The starting design is an 84-residue minibinder that lies against a helical face of its target, a winged helix DNA-binding protein from Lactobacillus. Every structure and binding outcome here is a prediction, with no experimental measurement behind it.

Target sequence: MLTEKKVELLRFLIKGSERESTSVFNSMLSTYGLTTNQAEVLLILFQSGPLSLKELGQLLICEKGSPSRLVQSLINKGFVDKLVNKKDRRKNVLSLTEKGKLLVPDINEASHRLNLFILQQIDDASSIDQLIKIFKTYLSQTDSGAKIKRRYPEEWK

Starting design: DKDFEDAVDYLSKNEELSEFQGEAAFKKALSLMREVHEKGSAKSLSPEERRLLRRFAFDWFLYFGFKGNKKFKKVVLDILALLA

The binder's fourth helix supplies most of the interface. Its F58, F61, L62 and F66 cover a largely nonpolar patch that includes target V24, M28, A110, L114 and F117, while its R54 and D59 form salt bridges with target D106 and R113, respectively. At the edges, the binder's fifth helix rests on target T31, and F20 on its second helix meets target Q120. This design is the first baseline, the running best on which each mutant is built and against which it is judged.

## Mutant 1: position 62

Would L to K at position 62 loosen the binder's grip? Yes, the predicted grip is far looser, and the baseline stays. Binder L62 nestles among target M28, R113, L114 and F117, whereas the lysine mutant cannot be placed reliably. The likely cause is the cost of burying a positive charge in a greasy pocket beside an arginine.

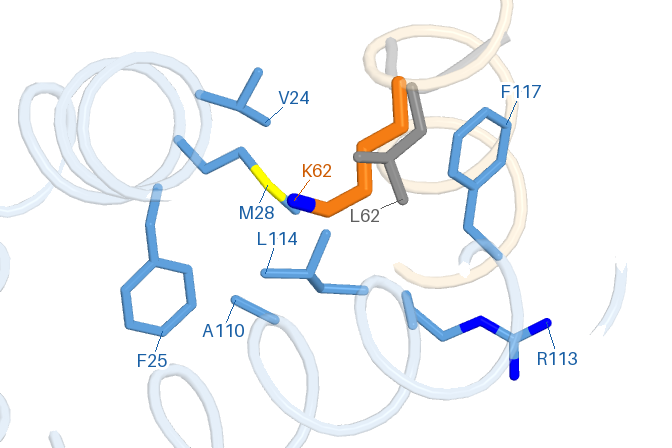
L to K at position 62 is overlaid on the baseline pose, with the old side chain gray, the new one orange, and target residues including M28, R113, L114 and F117 blue. In every panel, a dashed line is a polar contact in that particular model; the text counts only contacts that most of the models share.

## Mutant 2: position 55

Is R to P at position 55 expected to raise or lower affinity? Neither: predicted affinity is about the same, so the baseline stays. Proline still touches target R113 and removes the like charge beside it, but binder R54 loses its salt bridge to target D106. These effects may offset each other.

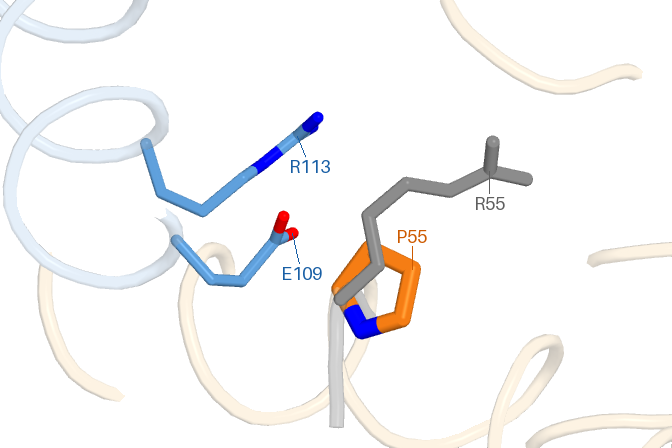
R to P at position 55 is shown with target E109 and R113.

## Mutant 3: position 65

What does G to H at position 65 do to the strength of the complex? It strengthens the modelled complex, and this mutant becomes the baseline. The glycine, on the fourth helix, makes no lasting contact, while histidine hydrogen-bonds to target E20 and lies against target V24. Binder L62 and F66 also gain contacts there, so the benefit plausibly comes from extending the interface.

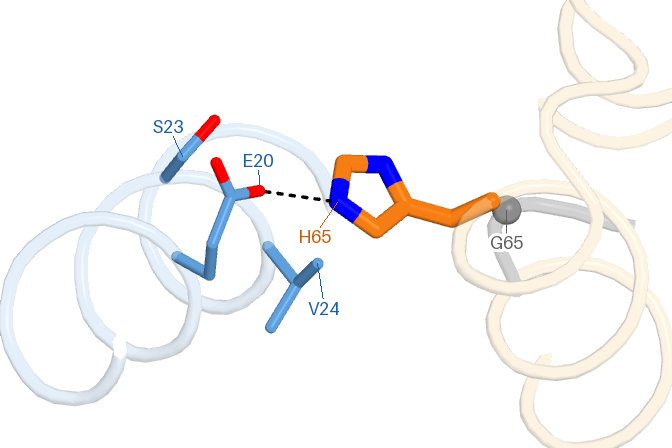
G to H at position 65 is shown with target E20, S23 and V24.

## Mutant 4: position 58

With F to V at position 58, would the binder lose grip? Yes, its computed grip loosens, and phenylalanine is kept. The ring spans target M28, E109, A110 and R113, but valine reaches only R113. It is probably too short to fill the space, and its branched shape is also less suited to a helix.

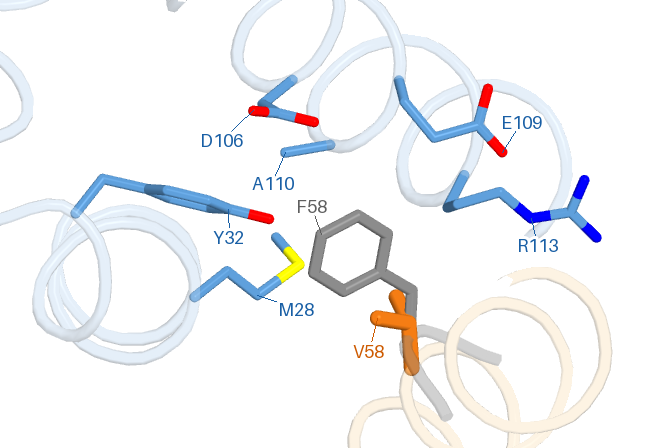
F to V at position 58 appears among target M28, E109, A110 and R113.

## Mutant 5: position 55

Should R to D at position 55 enhance or reduce affinity? It is expected to reduce it, so arginine stays. In the current baseline, binder R55 forms a salt bridge with target E109. Aspartate puts a negative charge beside that glutamate, and binder R54 loses its hydrogen bond to target Y32. Since uncharged proline is tolerated here, repulsion is a likelier explanation than the missing arginine.

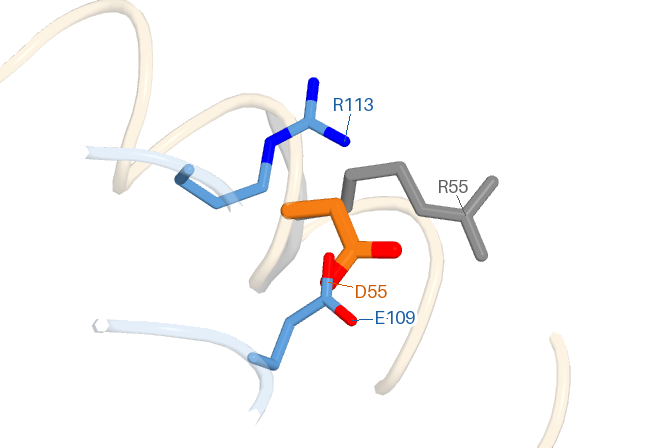
R to D at position 55 is shown beside target E109 and R113.

## Mutant 6: position 20

How does F to K at position 20 affect the strength of the complex? Nothing notable changes in predicted strength, and the baseline stands. Binder F20 leans on target Q120, while lysine finds no steady partner. This peripheral contact seems to contribute little in the present baseline.

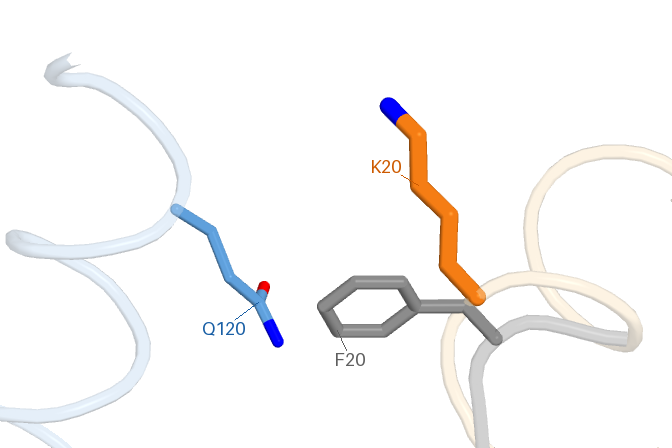
F to K at position 20 is shown with target Q120.

## Mutant 7: positions 61 and 81

Would F to L at position 61, together with A to F at position 81, cost the binder its grip? No, the predicted grip becomes far tighter, and both mutations enter the baseline. Binder L61 covers target V24, S27 and M28, just as phenylalanine does, and binder F81 only grazes target T31, as alanine does. Binder H65 adds a hydrogen bond to the backbone of target E20. Leucine may let the helix settle better, but the contacts hardly explain so large a gain, and neither mutation can be credited alone.

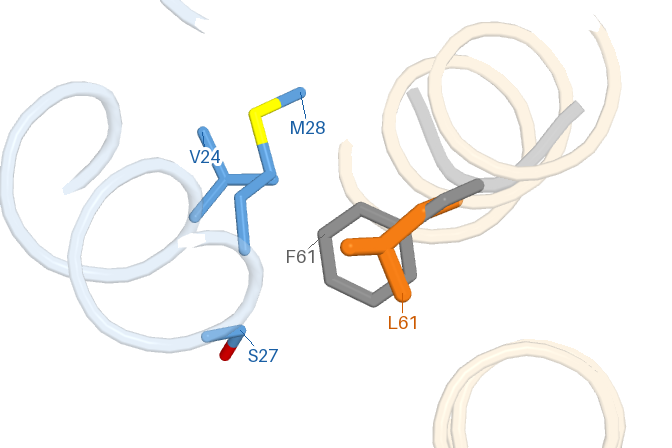
F to L at position 61 is shown against target V24, S27 and M28.

## Mutant 8: position 80

Is L to F at position 80 likely to help or harm affinity? It is predicted to harm it, and leucine remains. Binder L80, on the fifth helix, just brushes target T31, whereas phenylalanine reaches in to target M28. Binder L61 then loses target S27 and M28, and binder F58 shifts from target E109 toward V24 and F25. The new ring appears to crowd the existing core.

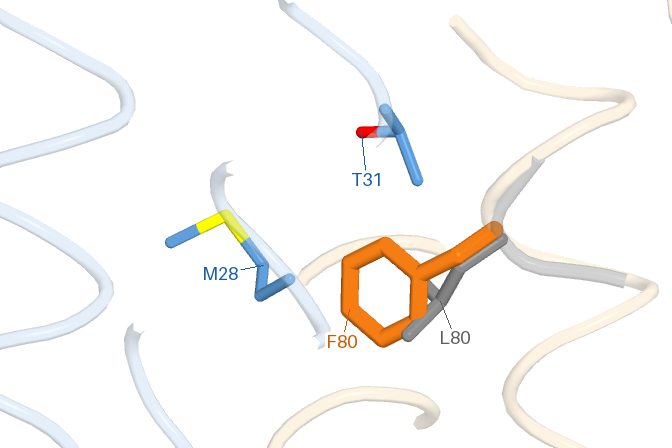
L to F at position 80 is shown with target M28 and T31.

## Mutant 9: position 62

What does L to Y at position 62 do to binding strength? Computed strength stays about level, so the baseline is unchanged. Tyrosine keeps most of leucine's contacts, giving up target M28 but hydrogen-bonding to the backbone of target A110. The pocket seems able to take a larger, uncharged side chain whose polar tip finds a partner.

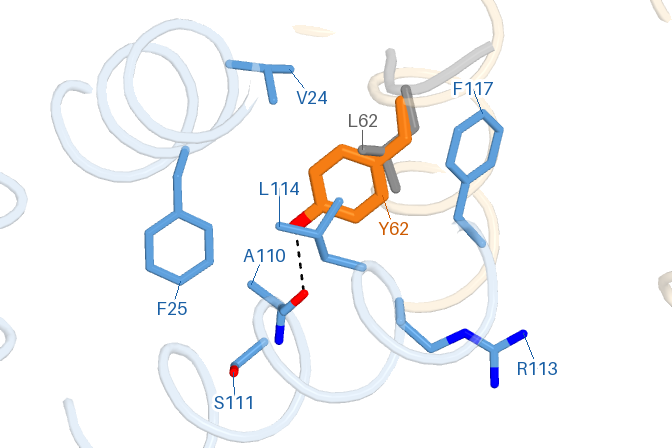
L to Y at position 62 appears among target V24, A110, R113, L114 and F117.

## Mutant 10: positions 58 and 62

If F to M at position 58 and L to K at position 62 were combined, would the grip loosen? Yes, the predicted loss is large, and neither mutation is kept. Binder F58 and L62 both press on target M28 and R113, but the mutant has no dependable bound arrangement. Lysine alone is similarly damaging, so it probably suffices to explain the result, leaving methionine's own effect unknown.

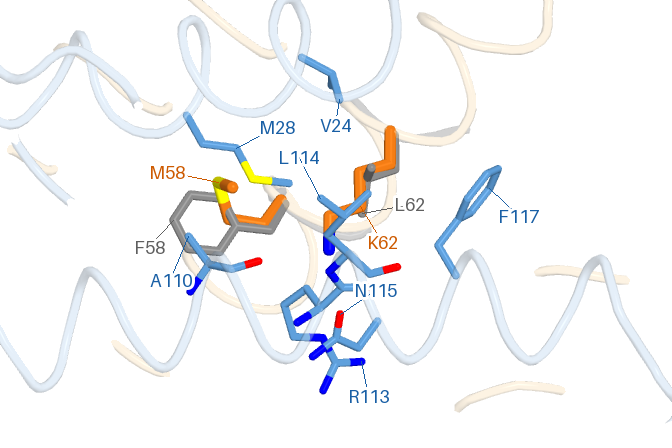
L to K at position 62 and F to M at position 58 are overlaid on the baseline pose near target M28, A110, R113, L114 and F117.

## Mutant 11: positions 56 and 62

Are F to A at position 56 and L to I at position 62 together expected to enhance or reduce affinity? They are expected to enhance it, and both join the baseline. Neither side chain at position 56 steadily touches the target. Binder I62 keeps target M28, R113, L114 and F117 but lets go of V24. Elsewhere, binder F20, R54 and K67 gain contacts with target L116, D106 and F117, respectively. This suggests a subtle reseating of the binder, which either mutation could cause.

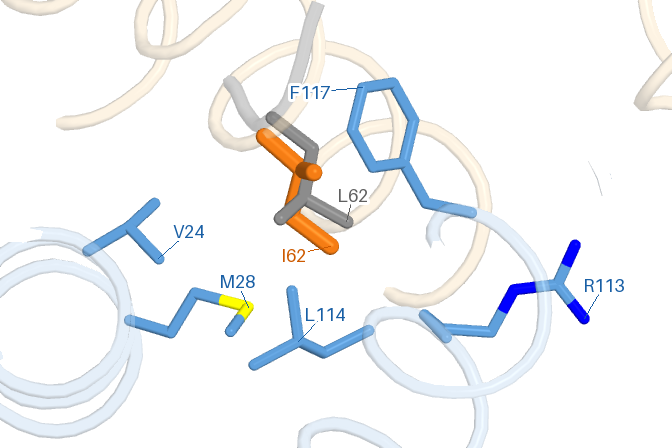
L to I at position 62 is shown with target V24, M28, R113, L114 and F117.

## Mutant 12: positions 59 and 81

What do D to L at position 59 and F to G at position 81 do to the complex? They are predicted to weaken it, so the baseline holds. Leucine trades the salt bridge with target R113 for contact with target F117, and glycine scarcely reaches target T31, on which binder F81 now rests. The lost charge pair, the lost packing and glycine's flexibility within a helix could all contribute.

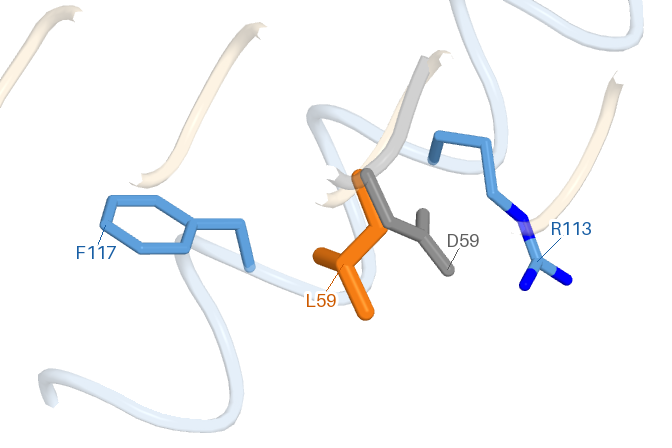
D to L at position 59 is shown with target R113 and F117.

## Mutant 13: positions 20 and 59

Would F to V at position 20 with D to A at position 59 slacken the binder's hold? Yes, the modelled hold loosens, and both mutations are dropped. Binder F20 now lies across target L116, F117 and Q120, of which valine retains only Q120. Alanine cannot form the salt bridge to target R113. Both mutants lacking binder D59 fare worse, which suggests that the bridge matters, although neither isolates it.

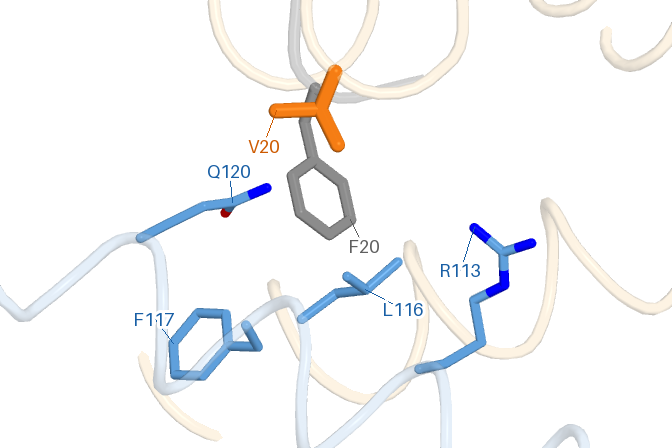
F to V at position 20 is shown near target R113, L116, F117 and Q120.

## Mutant 14: position 54

Should R to Y at position 54 raise or lower affinity? It is expected to lower it, and arginine is retained. Tyrosine preserves the hydrogen bond to target Y32 and lies against that residue, but forfeits the salt bridge to target D106. Binder K67 also loses target F117 and Q121. The new aromatic contact apparently cannot make up for these losses.

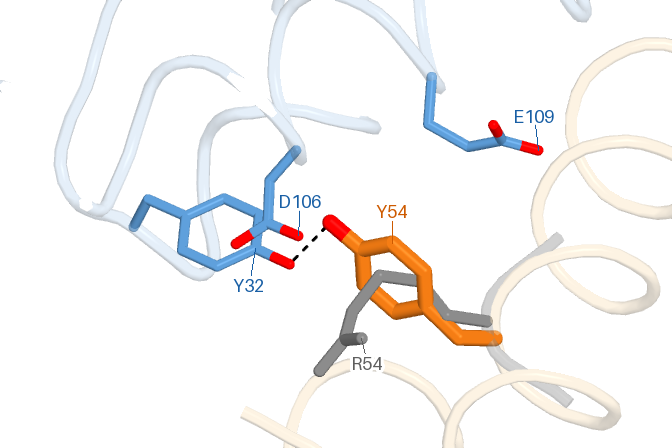
R to Y at position 54 is shown with target Y32, D106 and E109.

## Mutant 15: position 55

How does R to K at position 55 change the strength of the complex? It makes no notable difference to the prediction, and the baseline stays. Lysine still lies against target E109 and R113, though without arginine's salt bridge to E109. That bridge therefore seems dispensable, consistent with repulsion being the trouble with aspartate.

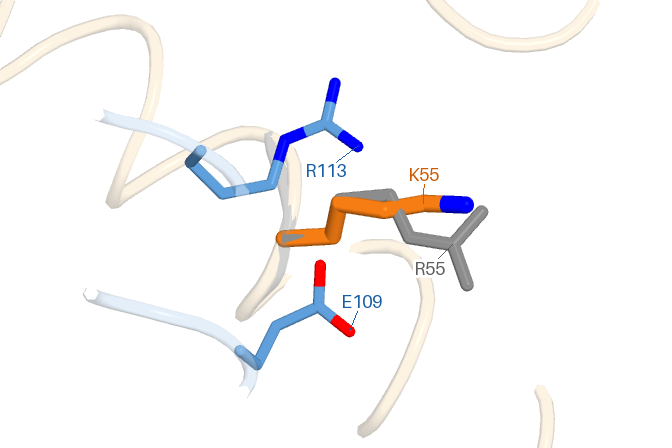
R to K at position 55 appears beside target E109 and R113.

## Mutant 16: positions 58 and 66

Would the binder lose grip with F to K at position 58 and F to G at position 66? Yes, its predicted grip is far weaker, and both rings stay. Binder F58 covers the area around target M28 and A110, and binder F66 covers target E20, V24 and F117. No trustworthy placement emerges for the mutant. Adding charge at one end of the nonpolar patch while stripping packing from the other is a plausible cause, but the effects cannot be separated.

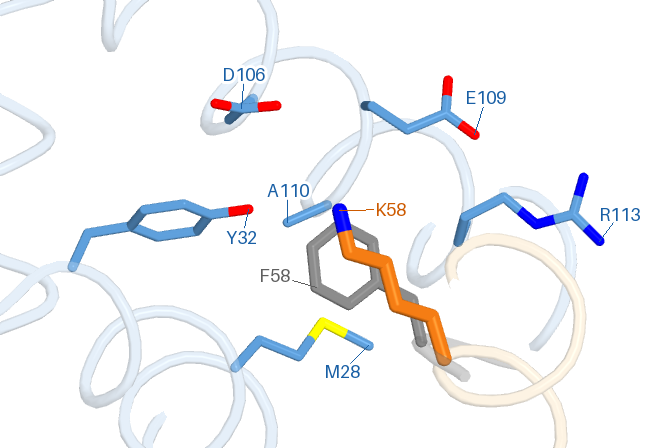
F to K at position 58 is shown with target M28, E109, A110 and R113.

## Mutant 17: positions 77 and 81

Are L to Q at position 77 and F to K at position 81 likely to improve or impair affinity? Together they are expected to do neither, leaving the baseline in place. Glutamine keeps leucine's contact with target S27 and adds hydrogen bonds to its backbone and to target S30. Lysine rests on target T31, as phenylalanine does. This rim of serine and threonine seems to accept polar and nonpolar partners alike.

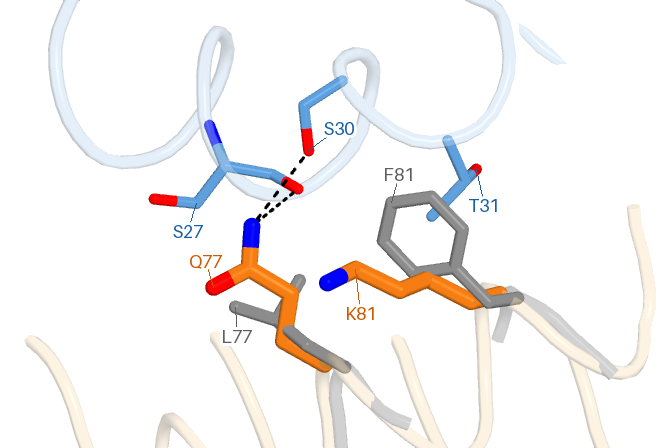
L to Q at position 77 and F to K at position 81 are shown with target S27, S30 and T31.

## Mutant 18: position 80

What does L to K at position 80 do to the strength of the complex? Its modelled strength is about the same, and the mutation is not carried forward. Where leucine skims target T31, lysine hydrogen-bonds to it and also touches target M28, while binder R54 loses its hydrogen bond to target Y32. Unlike phenylalanine, the flexible lysine leaves binder L61's contacts intact, which may explain why it is tolerated.

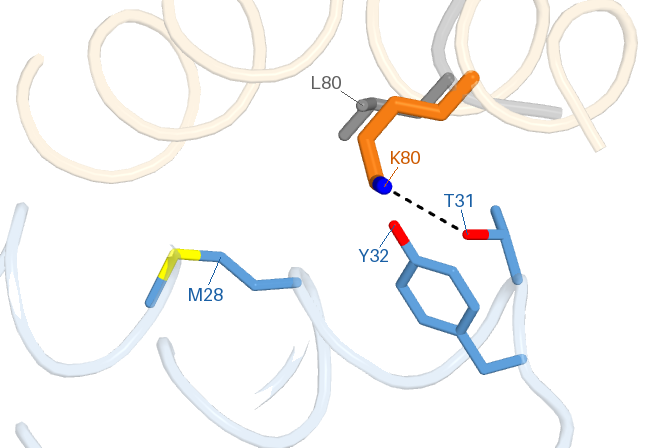
L to K at position 80 is shown with target M28, T31 and Y32.

## What the predictions favor

The best design overall is mutant 11, predicted to bind far better than the start. It carries F to A at position 56, F to L at position 61, L to I at position 62, G to H at position 65 and A to F at position 81.

Final design: DKDFEDAVDYLSKNEELSEFQGEAAFKKALSLMREVHEKGSAKSLSPEERRLLRRAAFDWLIYFHFKGNKKFKKVVLDILFLLA

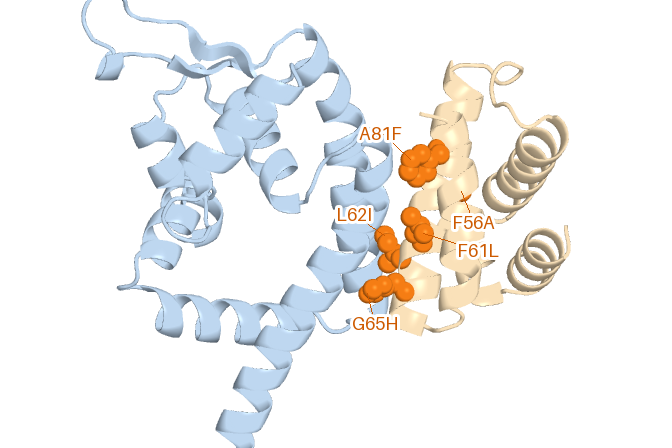
The whole final complex is shown with the target pale blue, the binder pale orange and the side chains that differ from the start as orange spheres.

The predictions favor a binder whose fourth helix lays uncharged, mostly nonpolar side chains over target V24, M28, A110, L114 and F117. Binder position 58 does better with phenylalanine than with valine, and position 62 accepts leucine, isoleucine or tyrosine. The best design completes this core with L61 and F66, though neither is tested alone.

Around the core, the predictions favor matched polar partners: binder H65 for target E20, binder R54 for target D106 and Y32, and probably binder D59 for target R113. Binder positions 20, 55, 77 and 81 appear more permissive. The things to avoid are lysine in the central pocket, a small side chain at position 58, a negative charge at position 55 and a bulky ring at position 80 that intrudes on the core.